Design review of a minibinder against a Micrococcales PadR family transcriptional regulator

Target sequence: MVLGFLPLALRGIGSLRVHIDKDLVAASATPLVLGILADGDLHGYAILKRVGELSQGRMQWTDGMLYPLLHRLERNGWVCAEWGVSDAGRKRKHYALTASGREALVQRQAQWDVVADALRQVWNTLQAPGTAGAWA

Starting binder, 91 residues: MSDEEALIKFKRALGSWEEKKKLFERLLERFGPDEDVEELIEEAERSFKRLKRVKDPDDLEDGAEELFDDIEEVWDLVFRVYPDQYDELLQ

Predicted complex (target, then binder):
């Protein structure tokens, strides 16, 4: 069955958005920011922009999520920050990954690889319905 | 950056400040006023009002960055003045 009557109605909405539950956002926030900073030092607004870019607009953080997280990462010694002045003369805080933060990132990458692999294995089993071994 | 992307960022910056201003004002009311925090909130409010008046799409990104820089200063000072108290309020 072709559902050709849906495309026009969906155009009025713009794009379908995947809602990401708070638990998943919270679990991924630290490794995401550490990974972004591993690629280069950034100020806070640039980190927000980078999160949006990496998710193709489907994950949009707020300052209320970002800055408390950055504060915690500084307290843990994983990120350091310095106040500076932008080209436009505005006071701006720049964040950088510390050596300890790089170690934390490596550990989080390893843990996420294990989780992702386990999930993929389970989901691949679901794509093969009807085999007795798939769900027994 | 396209005009549509700039508009989305513009609306997000406006909504973020309106929400956070209420939070910071509750901190001041509950845990005691602080002149330096109040001054930074006023600066962010001025940046917010400037962003609302931007008519040239080419200026929306700069205005949003200005507002987020001011908000960052408020957060930084709040963490120093109210190091444990904002967690109480958010609960």
């Amino acid at each position: 069955m072709v559902l050709g009557f849906l495309p026009l109605a969906l155009r009025g909405i713009g794009s379908l958005r995947v809602h990401i539950d708070k638990d998943l956002v919270a679990a991924s926030a630290t490794p995401l920011v550490l990974g972004i900073l591993a690629d280069g030092d950034l100020h806070g607004y640039a980190i927000l922009k980078r999160v949006g870019e990496l998710s193709q607009g489907r994950m949009q953080w707020t300052d209320g999520m970002l800055y408390p997280l950055l504060h915690r990462l500084e307290r843990n010694g994983w990120v350091c920050a310095e106040w500076g002045v932008s080209d436009a003369g505005r006071k701006r805080k720049h964040y950088a990954l510390t050596a300890s933060g790089r170690e934390a990132l490596v550990q989080r990458q390893a843990q996420w690889d294990v989780v992702a692999d386990a999930l993929r294995q389970v989901w691949n089993t679901l794509q093969a319905p009807g085999t007795a071994g798939a769900w027994a | 950056m396209s005009d549509e992307e700039a508009l989305i960022k513009f609306k997000r910056a406006l909504g973020s400040w309106e929400e956070k201003k209420k939070l910071f004002e509750r901190l001041l009311e509950r845990f005691g006023p602080d002149e330096d925090v109040e001054e930074l909130i006023e600066e962010a409010e001025r940046s917010f009002k400037r962003l609302k008046r931007v008519k040239d799409p080419d200026d929306l990104e700069d205005g949003a960055e200005e507002l987020f820089d001011d908000i960052e200063e408020v957060w930084d000072l709040v963490f120093r003045v109210y190091p444990d108290q904002y967690d109480e309020l958010l609960q």

The site combined a helical surface of the target, including Y45, K49, D63, G64, Y67, P68 and H71, with strands carrying W83, Y95 and the basic run R90 to K93. The binder met it mainly with helix 3, which offered aromatic residues to the helices and acidic ones to the strands, while helix 1 reached toward target Q60, D63 and G64. All structures and outcomes here were computed, not measured, and changes in binding reflect a model's assessment of each interface. Each round mutated the best design so far, called the template.

Round 1 made E65K in helix 3, and the predicted effect was negative. The glutamate had formed salt bridges with target R90 and R92, whereas the lysine kept only the packing against target Y45. Binder D69 also lost its bridge to R90. A positive charge beside these arginines was probably unwelcome.

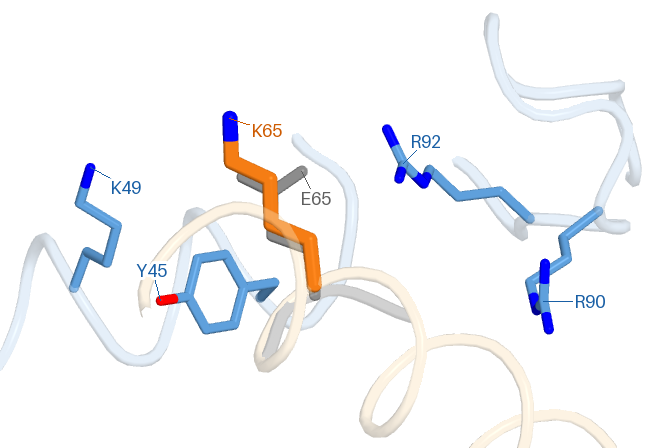
E65K beside target Y45, K49, R90 and R92, with the old side chain gray, the new one orange and target residues blue. Each close-up shows one of several predicted models, with close polar atoms joined by dashes; the text goes by what most predictions agree on, which may be fewer bonds.

Round 2 combined E66G and F79P, both in helix 3, with a neutral predicted effect. Glycine all but left target R90, and proline retained target H71 without the phenylalanine's packing on Y67 and P68. New interactions may have compensated, including salt bridges from binder D62 and D87 to target R90 and R75, respectively. The template stayed.

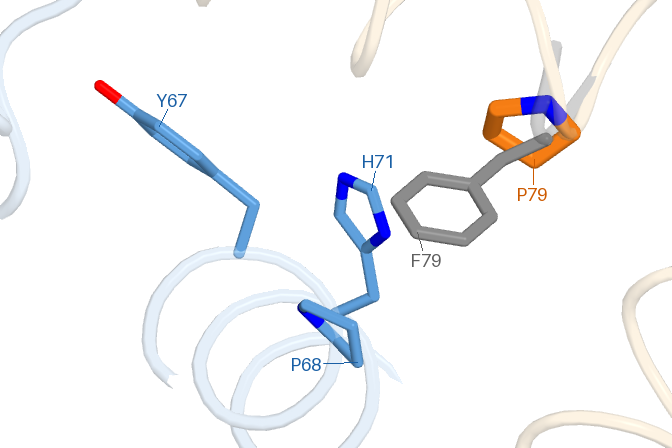
F79P with target Y67, P68 and H71.

Round 3 paired E65Q with D69E and was expected neither to help nor to hurt. Glutamine still lay against target Y45 but gave up the salt bridges, while the longer acid at binder position 69 maintained its own to target R90 and R92. Read alongside round 1, this suggested that a neutral residue at 65 was easier to accommodate than a positive one, at least with glutamate at 69.

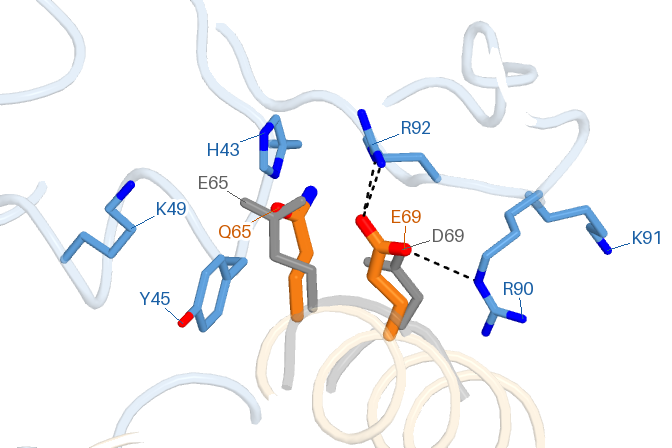
E65Q and D69E among target H43, Y45, R90 and R92.

Round 4 tried R12Y in helix 1, and predicted binding was essentially unchanged. The arginine's hydrogen bond to target Q60 gave way to ring packing on target Y45 and L48 and a hydrogen bond to the D63 backbone. This looked like an even trade.

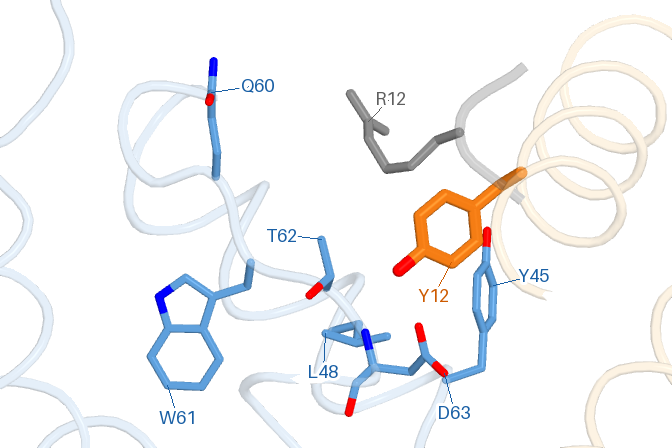
R12Y near target Y45, L48, Q60 and D63.

Round 5 put R12H at the same position, and the predicted effect was neutral. Histidine lost the bond to target Q60 and only grazed W61. Since little replaced it, the original hydrogen bond probably contributed little. The template kept R12.

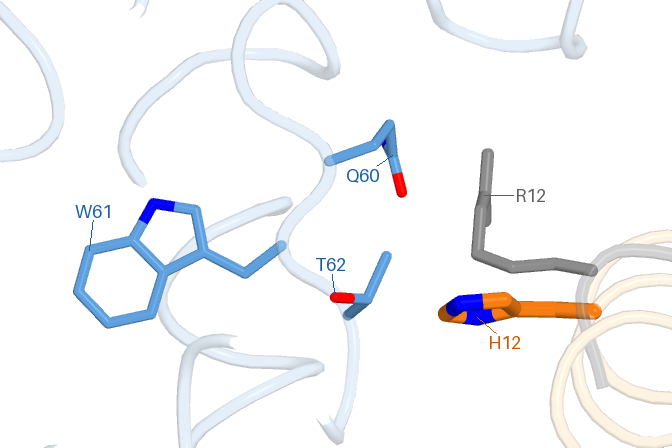
R12H next to target Q60, W61 and T62.

In round 6, D76L in helix 3 made no appreciable difference to predicted binding. Aspartate had rested on target W83 and formed a salt bridge with K93, and leucine packed against both. An indole ring and the hydrocarbon stem of a lysine can suit a nonpolar neighbor, which may explain why the charge was dispensable.

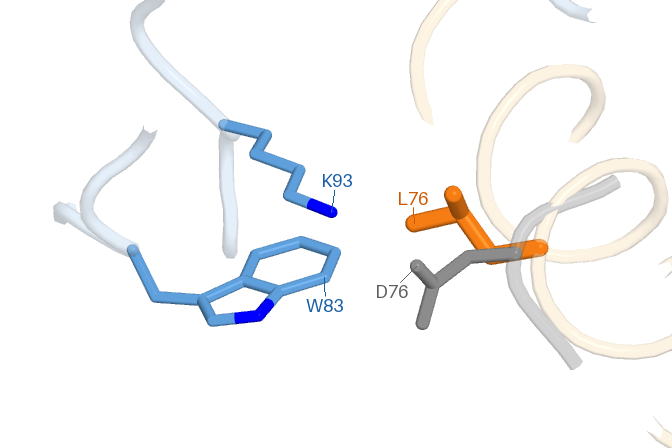
D76L with target W83 and K93.

Round 7 introduced E72L and W75L in helix 3, a pair expected to hurt binding. E72 had hydrogen-bonded to target Y95 and the K93 backbone. W75 had hydrogen-bonded to target D63 and covered G64, Y67 and P68. The leucines kept only the packing on Y67, and the binder shifted on the target. Their inability to form side-chain hydrogen bonds was a plausible cause, though the two mutations could not be separated.

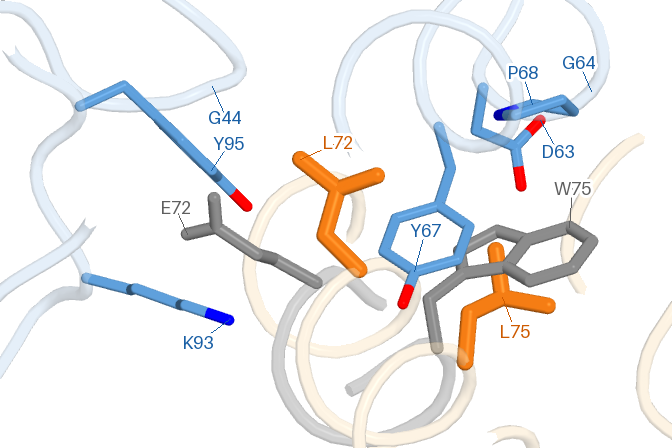
E72L and W75L facing target D63, G64, Y67, P68, K93 and Y95.

Round 8 brought together E65L and W75R, and the predicted effect was strongly negative. Leucine stayed on target Y45 without the bridges to R90 and R92. The new arginine paired with target D63 and touched Y67, but left G64 and P68, and binder F79 also came off P68. Glycine leaves room for a broad, flat ring, and a salt bridge may have been a poor substitute for that fit, although E65L could have shared the cost.

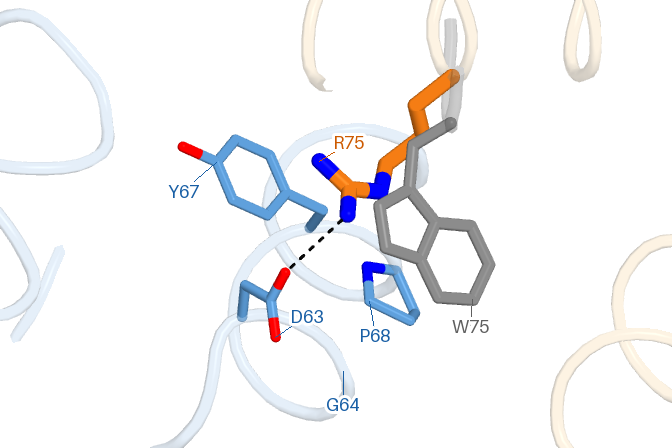
W75R with target D63, G64, Y67 and P68.

Round 9 tested E61M with W75L, both in helix 3, and the combination was expected to hurt badly. It removed the acid that paired with target K49 as well as the tryptophan over G64 and P68. The model could not place this variant reliably, so its new contacts could not be interpreted.

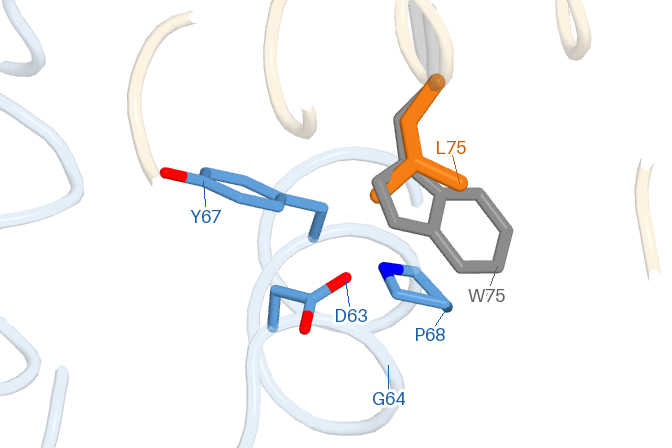
W75L, overlaid on the template's pose, with target D63, G64, Y67 and P68.

For round 10, E72R and F79Y together had a large negative predicted effect. Arginine packed on target Y67, W83 and K93, but lost the glutamate's hydrogen bonds and brought a positive charge close to K93. Tyrosine kept target H71 and hydrogen-bonded to target R75 while leaving Y67 and P68. Because F79P had lost the same packing in a neutral round, the charge reversal was the likelier culprit, though it was never tested alone.

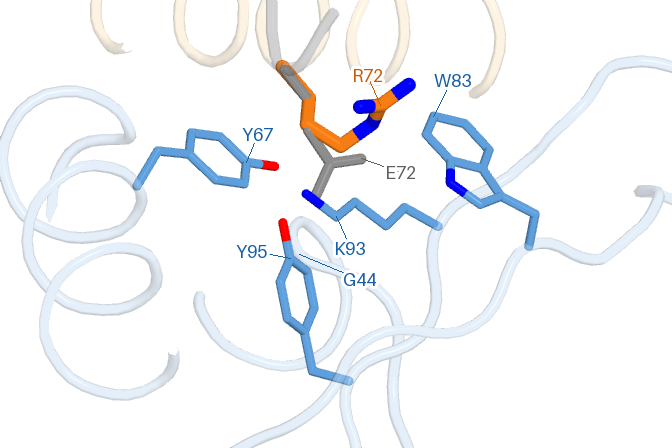
E72R among target Y67, W83, K93 and Y95.

Round 11 made E73D and F79V in helix 3, and the predicted effect was strongly negative. The shorter acid lost its salt bridge to target K91 and scarcely reached W83, which binder D76 also left. Valine held target P68 and H71 but not Y67. Weaker coverage of W83 may have mattered, as may valine's poor fit in helices, but neither mutation was isolated.

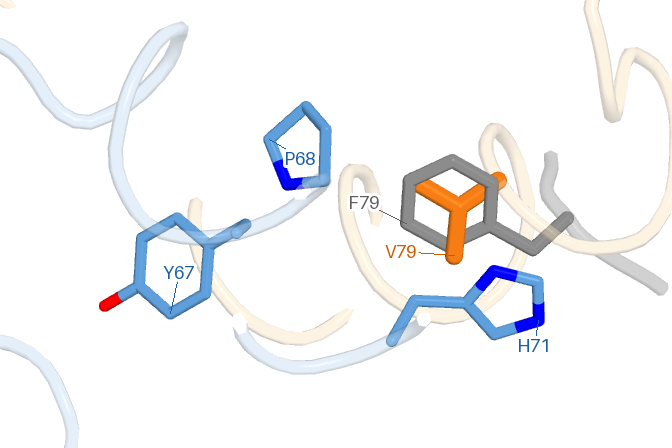
F79V with target Y67, P68 and H71.

Round 12 combined K9Y and S16N in helix 1, and the predicted effect was positive. Lysine had only brushed target Y45, and tyrosine made similarly faint contact with Y45 and Q60. Asparagine preserved the serine's hydrogen bond to target D63. These small differences did not explain the gain. Both mutations entered the template.

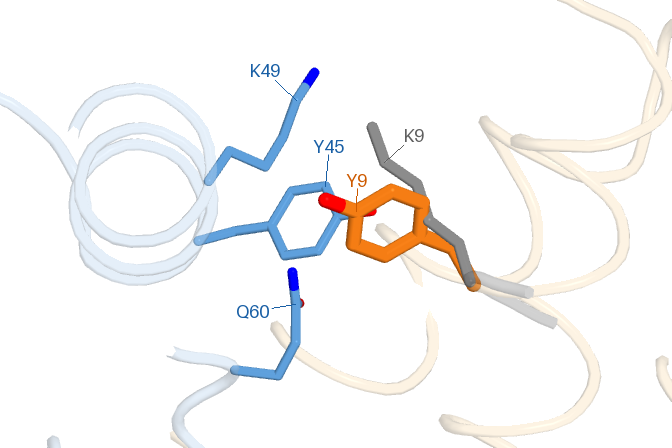
K9Y near target Y45, K49 and Q60.

In round 13, E61I was expected to hurt. Isoleucine could not replace the salt bridge to target K49 and found no stable partner. The binder shifted, and although its Y9 settled against target Y45, its E65 left Y45 and its F68 left L48 and D63. Consistent with round 9, the bridge appeared to help position this end of helix 3.

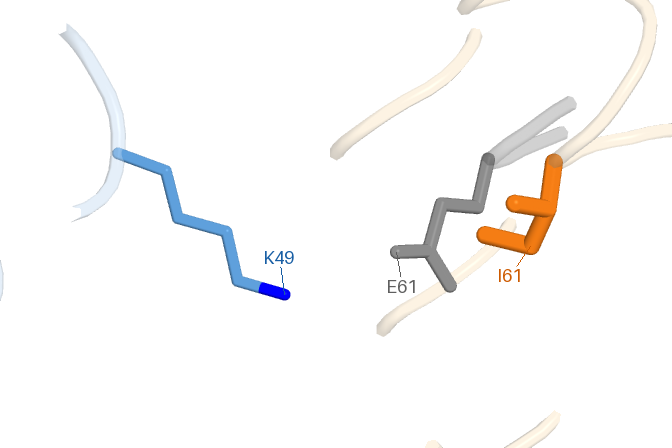
E61I with target K49.

Round 14 restored serine with N16S, and the predicted effect was positive. Either residue hydrogen-bonded to target D63. Elsewhere, binder E65 gained packing on target H43 and binder E72 lost its bond to the K93 backbone, leaving no clear explanation. This became the template. It differed from the start only by K9Y, so the tyrosine was expected to help on its own.

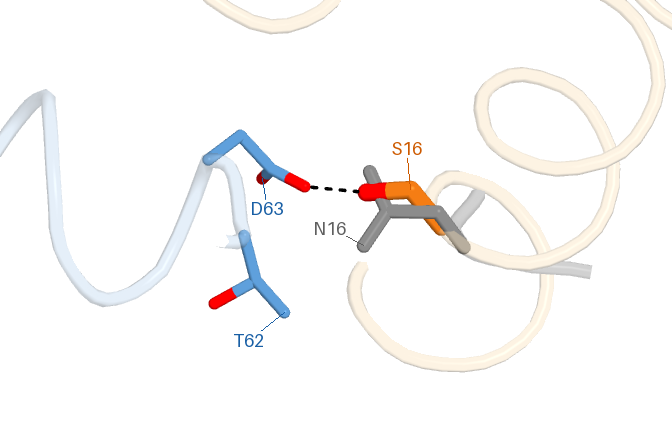
N16S beside target T62 and D63.

Round 15 made I8A in helix 1, with a negative predicted effect. Neither side chain had a lasting contact with the target, yet binder E65 lost its packing on target H43 and R92. The cause may have been indirect, with the larger isoleucine supporting the binder's own structure.

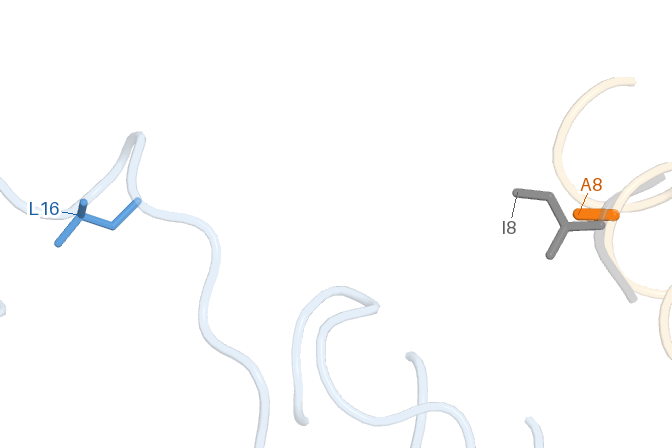
I8A with target L16.

Round 16 tried K20R in helix 1, a mutation expected to help. In this template the lysine already packed against target D63 and formed a salt bridge with it, and arginine did the same. The backbone of binder F68 also gained a hydrogen bond to target Y67. Arginine's flat guanidinium group may have paired better with the carboxylate. The mutation was kept.

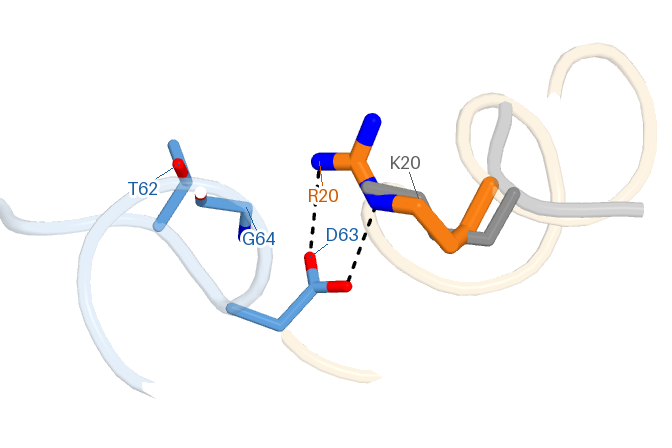
K20R with target T62, D63 and G64.

The best design carried K9Y and K20R, and its predicted binding was far better than that of the start. In its confidently modelled interface, binder Y9 packed on target Y45 and K49, and helix 3 retained its original sequence.

Final binder: MSDEEALIYFKRALGSWEERKKLFERLLERFGPDEDVEELIEEAERSFKRLKRVKDPDDLEDGAEELFDDIEEVWDLVFRVYPDQYDELLQ

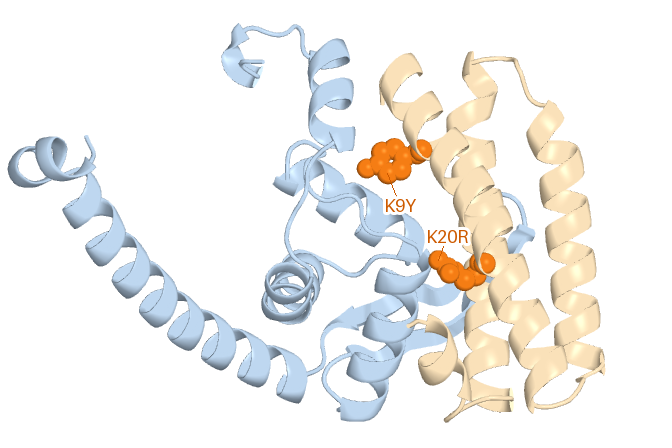
The final complex, with the target pale blue, the binder pale orange and the side chains that differ from the start as orange spheres.

Overall, the predictions favored an aromatic helix 3 edged with acids. Binder W75 covered target G64, Y67 and P68, flanked by F68 on Y45 and L48 and by F79 on P68 and H71. Every variant lacking W75 fared worse, though each carried a second mutation. The preferred acids were binder E61 for target K49, E65 and D69 for the arginines around R90 and R92, E72 for Y95, and E73 for K91 and W83. On helix 1, the predictions favored tyrosine at 9, isoleucine over alanine at 8, and serine at 16 with arginine at 20 to engage target D63. Binder positions 12 and 76 tolerated the substitutions tried. The predictions argued against positive charge at 65 and probably 72, against a nonpolar residue at 61, and, less certainly, against shortening the side chains at 73 and 79 together.